Shaping a nanobody against a Robinsoniella DUF3783 protein

The surface this nanobody covers combines a loop bearing exposed aromatic side chains with a neighbouring helix that presents glutamates and leucines. It belongs to a DUF3783 domain-containing protein from Robinsoniella, and the sequence may represent just one domain.

Target sequence: MKSSTCVLLYGLKDTPKGEKVKAVLKKMGIEAKDIPLEEYYQPIGLLAGIPGFQKEERKYTGGGFPDEMMVMHLNSSQVDALLARFRQEGVERIDLKAIITEFNRSWNSLQLYLELHKEHETMTRRNP

Starting nanobody: QVQLQESGGGLVQAGGSLRLSCAVSGSVSRIKGTGWYRQAPGKQREFVASITSSGIINYRDSVKGRFTISRDNAKNTVYLQMNSLKPEDTAVYYCNAIRSLFRRDTGGNYYWGQGTQVTVSS

Predicted complex (target, then binder):
Amino acid sequence: MKSSTCVLLYGLKDTPKGEKVKAVLKKMGIEAKDIPLEEYYQPIGLLAGIPGFQKEERKYTGGGFPDEMMVMHLNSSQVDALLARFRQEGVERIDLKAIITEFNRSWNSLQLYLELHKEHETMTRRNP
Amino acid sequence: QVQLQESGGGLVQAGGSLRLSCAVSGSVSRIKGTGWYRQAPGKQREFVASITSSGIINYRDSVKGRFTISRDNAKNTVYLQMNSLKPEDTAVYYCNAIRSLFRRDTGGNYYWGQGTQVTVSS
């Protein structure tokens, strides 16, 4: 049976950190996708291979995000295992991480980045 | 700690309109998004519309142009204006809210209302 697991990567293509991330994902049998800028308008569920989404015809022509982002189509135990493996392998922290949920899978990457960045800043202020 | 109460369902003829309301109470400052889902008899629950705390709106393609989601922050209420209703829109409509997009879904809570019946007759 094909694995339904997938991790979407932003701002990591052609970087040493991105190569370490993809190496870990490969060892764990998790598909990794570096998302190109022109696909940022696509629903993240479509990018992760979840059926039932229509392709957005517009192509994004703006710039990338100023932050790395990792979007995971994984269950909770798989996320925990992945993050533990990153620590074991010395992969540097990626601050903006999200799971794909029933609620957010119809959002595009721009919408997800905005919400995730805002929530991350709120969490940083609460944990002085 | 978050309670959701839907209202505004009912029976309407095809081509008619209904406005659903979702009153949100409790720890509302932590809500990052509110949405509407529906479930017809014998079918899986499906996404209809969502609005985030920053105002990002998404619709299921089949309702685009007919349904409008909106939010009144003063009343902590999310609305779904449903116009040009079709028999295919008949379902129980559920409001939901989520608190987190972060990596730990044990910290991400989903809250669901009890649902309100919408029936569209031909």
């Amino acid at each position: 049976m094909k694995s339904s697991t997938c991790v979407l990567l932003y701002g990591l293509k052609d970087t040493p950190k991105g190569e370490k991330v993809k190496a870990v994902l490969k060892k764990m049998g998790i598909e990794a996708k570096d998302i190109p800028l022109e696909e940022y308008y696509q629903p993240i569920g479509l990018l992760a291979g979840i059926p039932g989404f229509q392709k957005e015809e517009r192509k994004y022509t703006g710039g990338g995000f100023p932050d790395e982002m990792m979007v995971m189509h994984l269950n909770s135990s798989q996320v925990d295992a992945l993050l533990a493996r990153f620590r074991q392998e010395g992969v540097e922290r990626i601050d903006l991480k999200a799971i794909i949920t029933e609620f957010n899978r119809s959002w595009n990457s721009l919408q997800l980045y905005l919400e995730l960045h805002k929530e991350h800043e709120t969490m940083t202020r609460r944990n002085p | 700690q978050v309670q959701l109460q839907e209202s505004g369902g009912g029976l309407v003829q095809a081509g008619g309109s209904l406005r659903l309301s979702c009153a949100v109470s409790g720890s509302v400052s932590r809500i990052k998004g509110t949405g509407w889902y529906r479930q017809a008899p014998g079918k899986q629950r499906e996404f209809v519309a969502s609005i985030t705390s920053s105002g990002i709106i998404n619709y299921r393609d089949s309702v685009k142009g007919r349904f409008t989601i909106s939010r009144d922050n003063a009343k902590n209420t999310v609305y779904l204006q449903m116009n040009s209703l079709k028999p295919e829109d008949t379902a129980v409509y559920y409001c939901n809210a989520i608190r987190s997009l972060f990596r730990r879904d044990t910290g991400g809570n989903y809250y669901w209302g009890q649902g309100t019946q919408v029936t569209v007759s031909s």

Residues are numbered sequentially along each chain, without an antibody numbering scheme. All structures and changes in binding here come from computational prediction, and none from laboratory measurement. Each candidate mutates the working design, the best nanobody so far, and is compared with it.

Problem: What does T52R do in the nanobody's CDR2?

Solution: It is predicted to be very damaging. Thr52 packs against target Trp107 and Glu115 and hydrogen-bonds to the latter, while the arginine variant has no reliable placement. Despite the attractive charge, the site probably lacks room for so long a side chain.

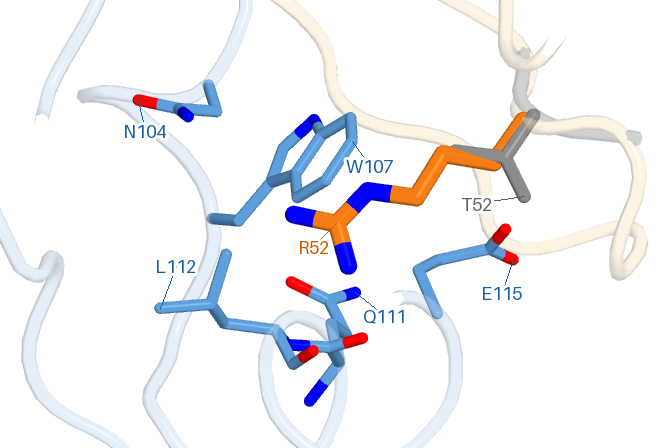
T52R, laid onto the earlier pose near target Trp107 and Glu115, with the old side chain gray, the new one orange and target residues blue. Only one of the repeated predictions is pictured each time, with dashes for its possible hydrogen bonds; only those that persist from model to model count as bonds in the text.

Problem: How does R103Y fare in CDR3?

Solution: Predicted affinity is lower. The nanobody's Arg103 only grazes target Ile99, and with tyrosine the binding arrangement becomes uncertain. A rigid ring may fit less easily than a flexible chain, though so slight a contact explains little.

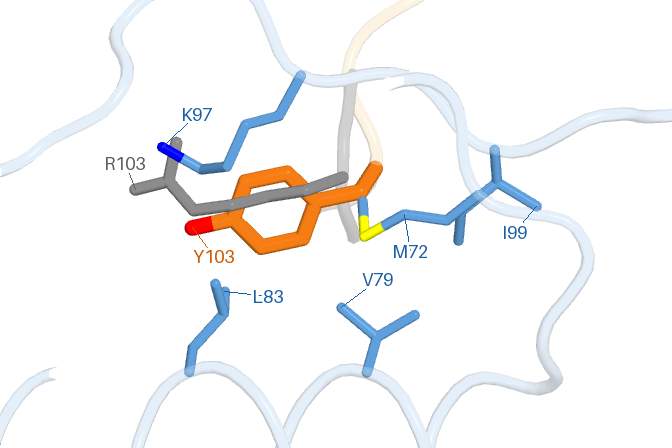
R103Y near target Val79, Lys97 and Ile99.

Problem: What follows from I98M, at the base of CDR3?

Solution: This candidate is expected to be a much weaker binder. Ile98 rests against target Phe103, but no convincing complex emerges with methionine. Both are hydrophobic, so the loss of a compact, branched shape may be what matters.

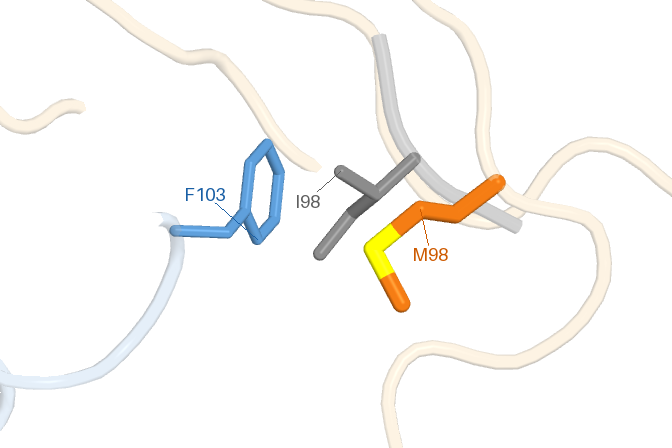
I98M beside target Phe103.

Problem: What happens with T34K+R103W, in CDR1 and CDR3?

Solution: The pair is predicted to weaken binding greatly. The nanobody's Thr34 lightly brushes target Phe103, as its Arg103 does target Ile99, and the variant cannot be positioned reliably. Either larger side chain could crowd the interface, but their effects cannot be separated.

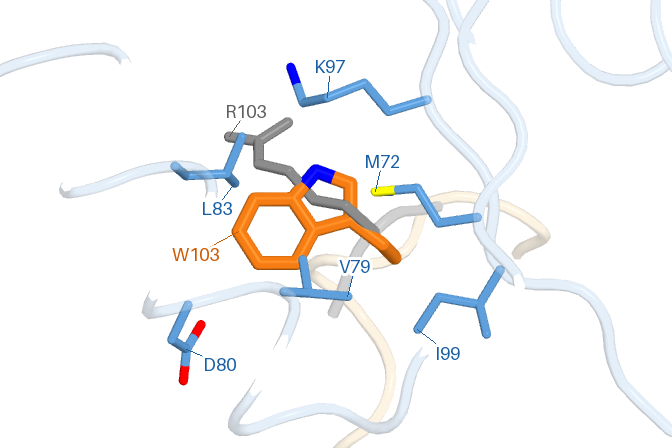
R103W near target Val79, Lys97 and Ile99.

Problem: Does R99K in CDR3 make a difference?

Solution: It is predicted to be harmless, with no real gain. Arg99 is only marginally in reach of target Glu119, and lysine keeps the charge without making a lasting contact. The working design keeps arginine.

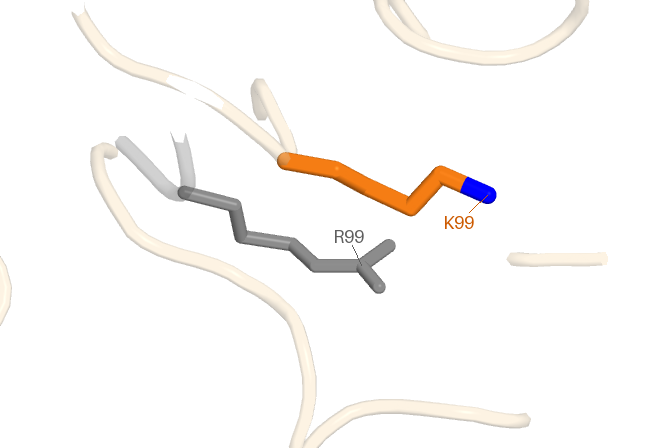
R99K, with no target residue close enough to be drawn.

Problem: How does L101F+R103E, both in CDR3, compare?

Solution: Predicted affinity is about the same, and neither mutation is kept. The new Phe101 retains leucine's packing on target Trp107 and Glu115, adds target Phe103, and hydrogen-bonds through its backbone to target Glu119. Glu103 trades arginine's faint touch on target Ile99 for packing on target Val79 and Lys97, with a backbone bond to the latter. The nanobody's Arg45 also gains a salt bridge to target Glu102. These contacts do not explain the flat result.

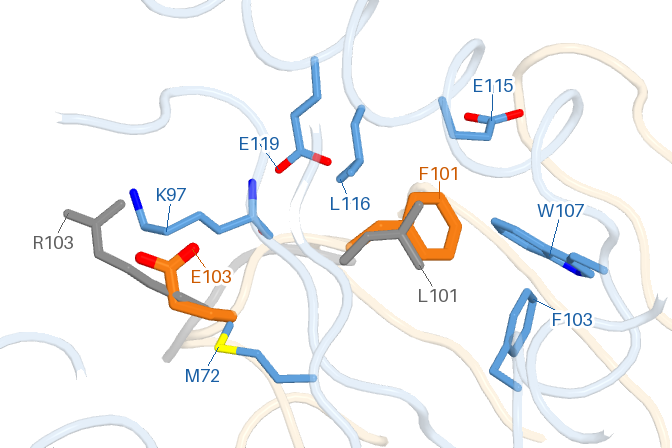
L101F+R103E among target Lys97, Phe103, Trp107, Glu115 and Glu119.

Problem: What is the effect of F102L in CDR3?

Solution: It is predicted to be harmful. The nanobody's Phe102 lies against Leu116 and Glu119 on the target helix, and with leucine the docking is in doubt. A smaller hydrophobic group probably cannot replace the broad face of the ring.

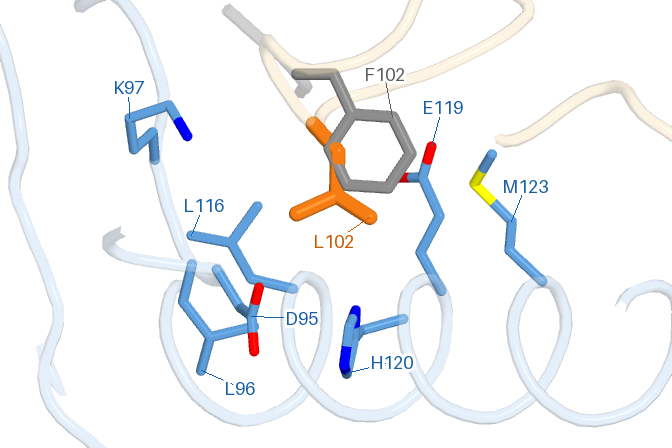
F102L near target Leu116, Glu119 and Met123.

Problem: And S100L, in the same loop?

Solution: Predicted affinity is far lower. Ser100 hydrogen-bonds to target Glu119, whereas the leucine variant finds no dependable position. Leucine likely costs that bond while pushing nonpolar bulk toward a carboxylate.

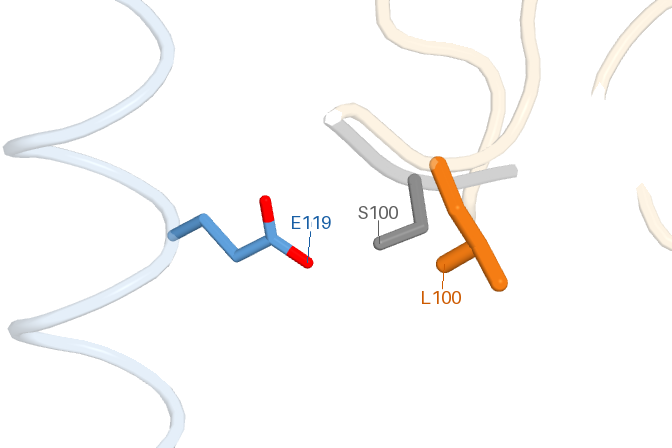
S100L beside target Glu119.

Problem: What does I98V do at the base of CDR3?

Solution: It is predicted to strengthen binding, and it enters the working design. Valine packs on target Phe103 just as isoleucine does, so the contact alone does not explain the gain. Together with the methionine result, it suggests that a short, branched side chain lets this ring settle best.

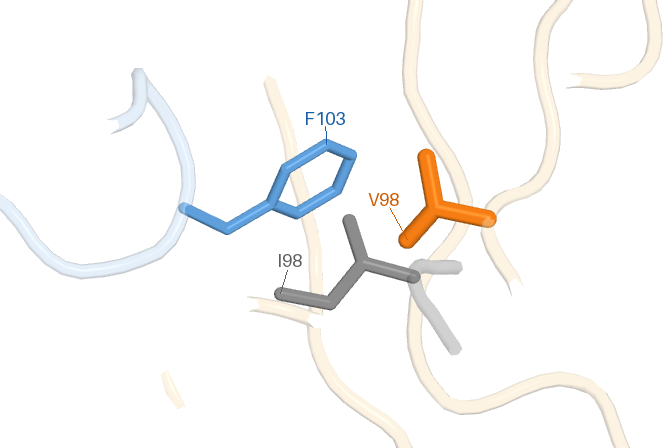
I98V beside target Phe103.

Problem: How does G33Y fare in CDR1?

Solution: The mutation is predicted to be highly damaging. Gly33 just meets target Phe103, and tyrosine leaves the complex poorly defined. Glycine may provide space for the target's ring, or a backbone shape that the nanobody loop needs.

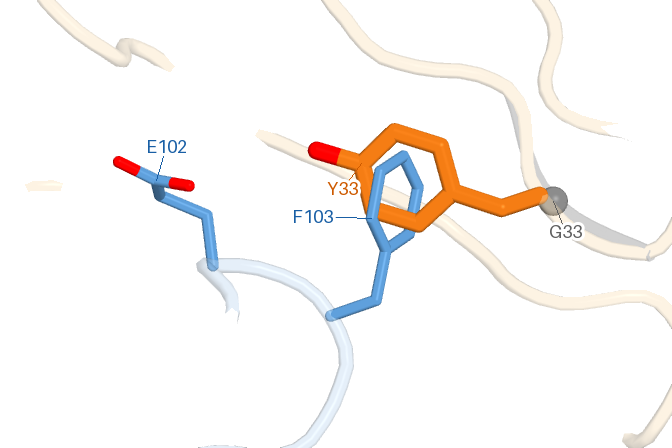
G33Y, laid onto the earlier pose near target Glu102 and Phe103.

Problem: What comes of N58S in CDR2?

Solution: It is predicted to be helpful and is carried forward. In the current working design, Asn58 hydrogen-bonds to target Ser106 and the backbone of target Phe103. Serine keeps only the Ser106 bond. A smaller polar group may sit more comfortably against this loop, although the contacts do not show why.

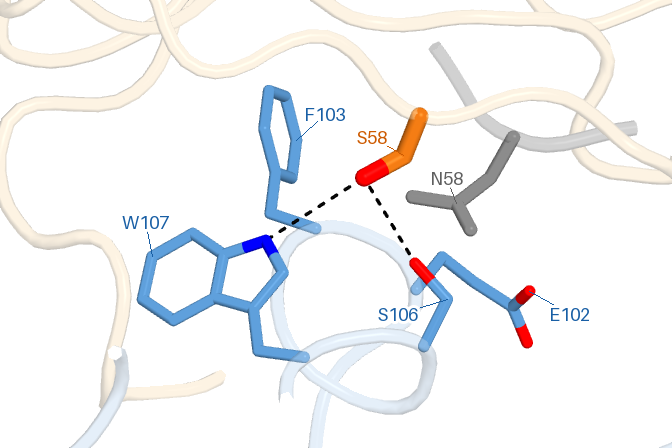
N58S near target Phe103, Ser106 and Trp107.

Problem: What about F102N+T106N, both in CDR3?

Solution: A much weaker binder is expected. By now the nanobody's Phe102 is modelled nestling among target Ala98, Asn104, Trp107, Leu112, Glu115, Leu116 and Glu119, with a backbone bond to target Ile99. Its Thr106 merely skims target Ser76. The variant has no trustworthy placement. Losing the ring from a largely hydrophobic pocket is the likelier cause, though neither mutation is tested alone.

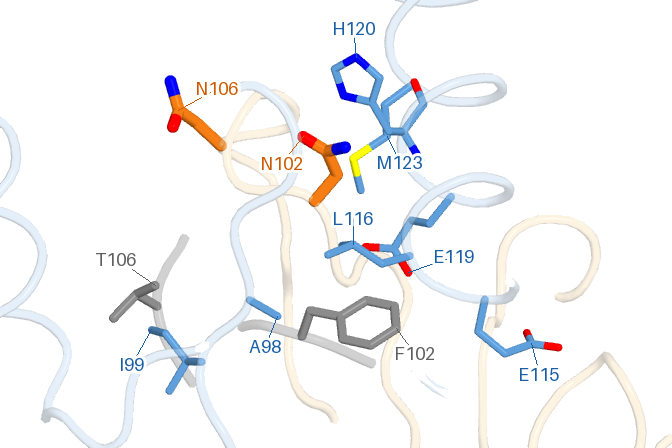
F102N+T106N, laid onto the earlier pose near target Ala98, Ile99, Leu116 and Glu119.

Problem: How does I56L+R104E, spanning CDR2 and CDR3, compare?

Solution: Predicted affinity is higher, and both mutations join the working design. Leu56 keeps isoleucine's packing on target Trp107 and Glu115 and also reaches target Gln111. Arg104 hydrogen-bonds to the backbone of target Leu74 and Ile100. Its glutamate replacement instead bonds to the side chain and backbone of target Ser76, packing on Asn75 and Ser76 while still touching Ile99. A carboxylate suits such hydroxyl and amide donors, but either mutation could supply the gain. The nanobody's Ser58 also picks up a bond to the backbone of target Phe103.

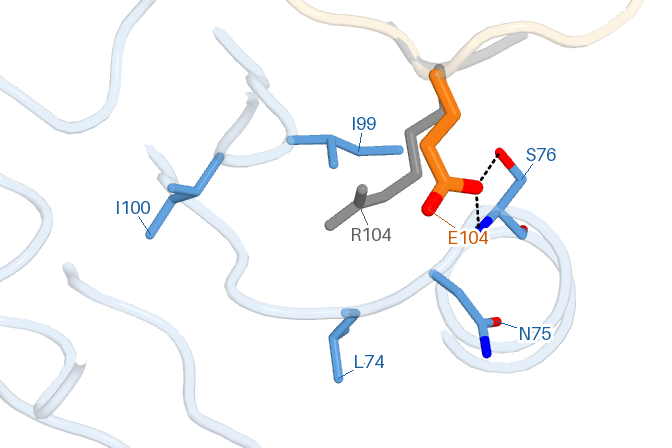
R104E near target Leu74, Asn75, Ser76, Ile99 and Ile100.

Problem: What does K32R+I57T do in CDR1 and CDR2?

Solution: The pair is predicted to be advantageous, and both are kept. Lys32 hardly reaches target Glu119 and Thr122, whereas Arg32 forms salt bridges with target Glu115 and Glu119 and hydrogen-bonds to the Glu115 backbone. Ile57 has no persistent contact, and Thr57 only brushes target Trp107. Elsewhere, the nanobody's Phe47 gains packing on target Phe103, and its Thr52 renews its hold on target Glu115. Arginine's broad charged tip spanning the glutamates is a plausible explanation, though its share is not isolated.

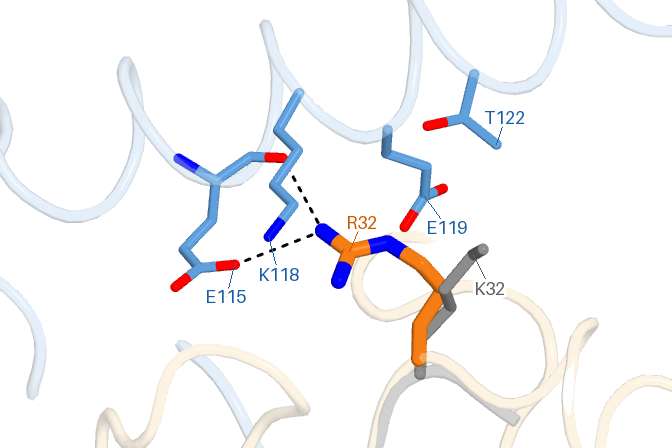
K32R near target Glu115, Lys118, Glu119 and Thr122.

Problem: What is the effect of S54R in CDR2?

Solution: It is predicted to be tolerated, without improvement, so serine stays. Ser54 hydrogen-bonds to target Glu115, and arginine replaces that bond with packing and a salt bridge. Since nanobody Arg32 already pairs with this glutamate, another positive charge may add little.

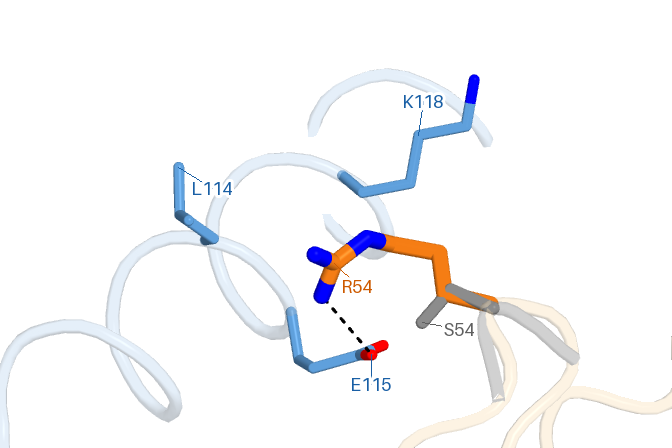
S54R near target Leu114, Glu115 and Lys118.

Problem: Does R30V in CDR1 change anything?

Solution: Predicted binding is essentially unchanged, and the mutation is not adopted. Arg30 lies near the like charge of target Arg126, while valine makes no stable contact. Any repulsion here is probably weak, perhaps screened by water.

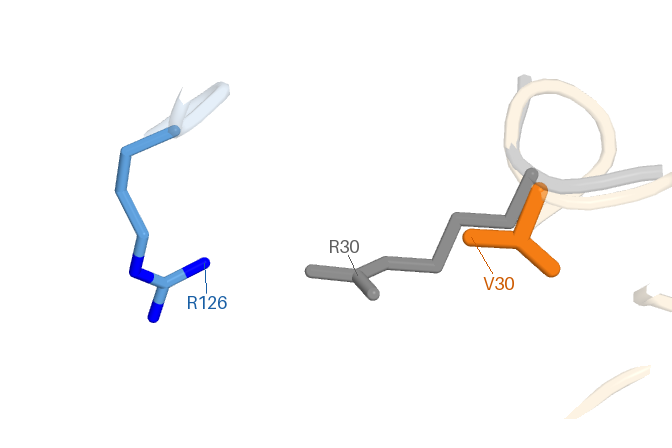
R30V near target Arg126.

Problem: How does L56F+F102L, in CDR2 and CDR3, fare?

Solution: It is predicted to weaken binding severely. Phe56 loses leucine's packing on target Trp107 and Glu115, touching Gln111 and Leu114 instead. Leu102 keeps only target Leu116 and Glu119 from the ring's pocket and loses the backbone bond to target Ile99. Nanobody Phe47 and Ser58 also let go of target Phe103. The earlier result for F102L alone suggests that it contributes, while the part played by L56F remains uncertain.

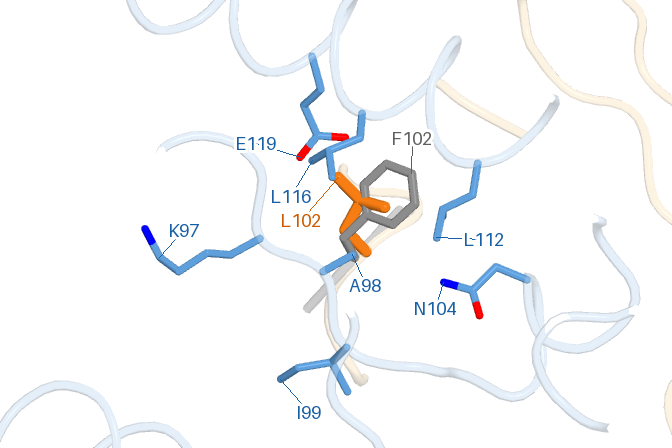
F102L near target Ala98, Ile99, Leu112, Leu116 and Glu119.

The best design overall carries K32R+I56L+I57T+N58S+I98V+R104E. It is expected to be a far stronger binder than the starting nanobody, and its interface is modelled with confidence.

Final nanobody: QVQLQESGGGLVQAGGSLRLSCAVSGSVSRIRGTGWYRQAPGKQREFVASITSSGLTSYRDSVKGRFTISRDNAKNTVYLQMNSLKPEDTAVYYCNAVRSLFREDTGGNYYWGQGTQVTVSS

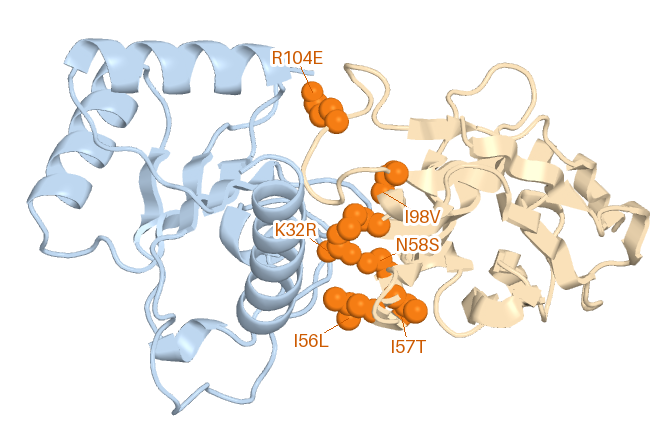
The whole final complex, with the target pale blue, the nanobody pale orange and the side chains that differ from the start as orange spheres.

What does this target want from a binder? The predictions favor phenylalanine at nanobody position 102, filling the pocket lined by target Ala98, Trp107, Leu112 and Leu116, with Leu101 alongside. Around target Phe103 they favor small nanobody residues: valine at 98, glycine at 33 and serine at 58. For target Glu115 and Glu119 they favor short hydroxyl side chains at nanobody positions 52 and 100. Arg32 bridging those glutamates, Leu56 on target Trp107 and Glu104 on target Ser76 also belong to the favored design, although each is adopted as part of a pair.

The predictions argue against long or bulky replacements at nanobody positions 33, 52, 98 and 100, against shrinking the ring at 102, and against aromatic residues at 103. Adding a salt bridge at 54 or removing a like charge at 30 brings no predicted benefit, so a close fit appears to count for more here than charge alone.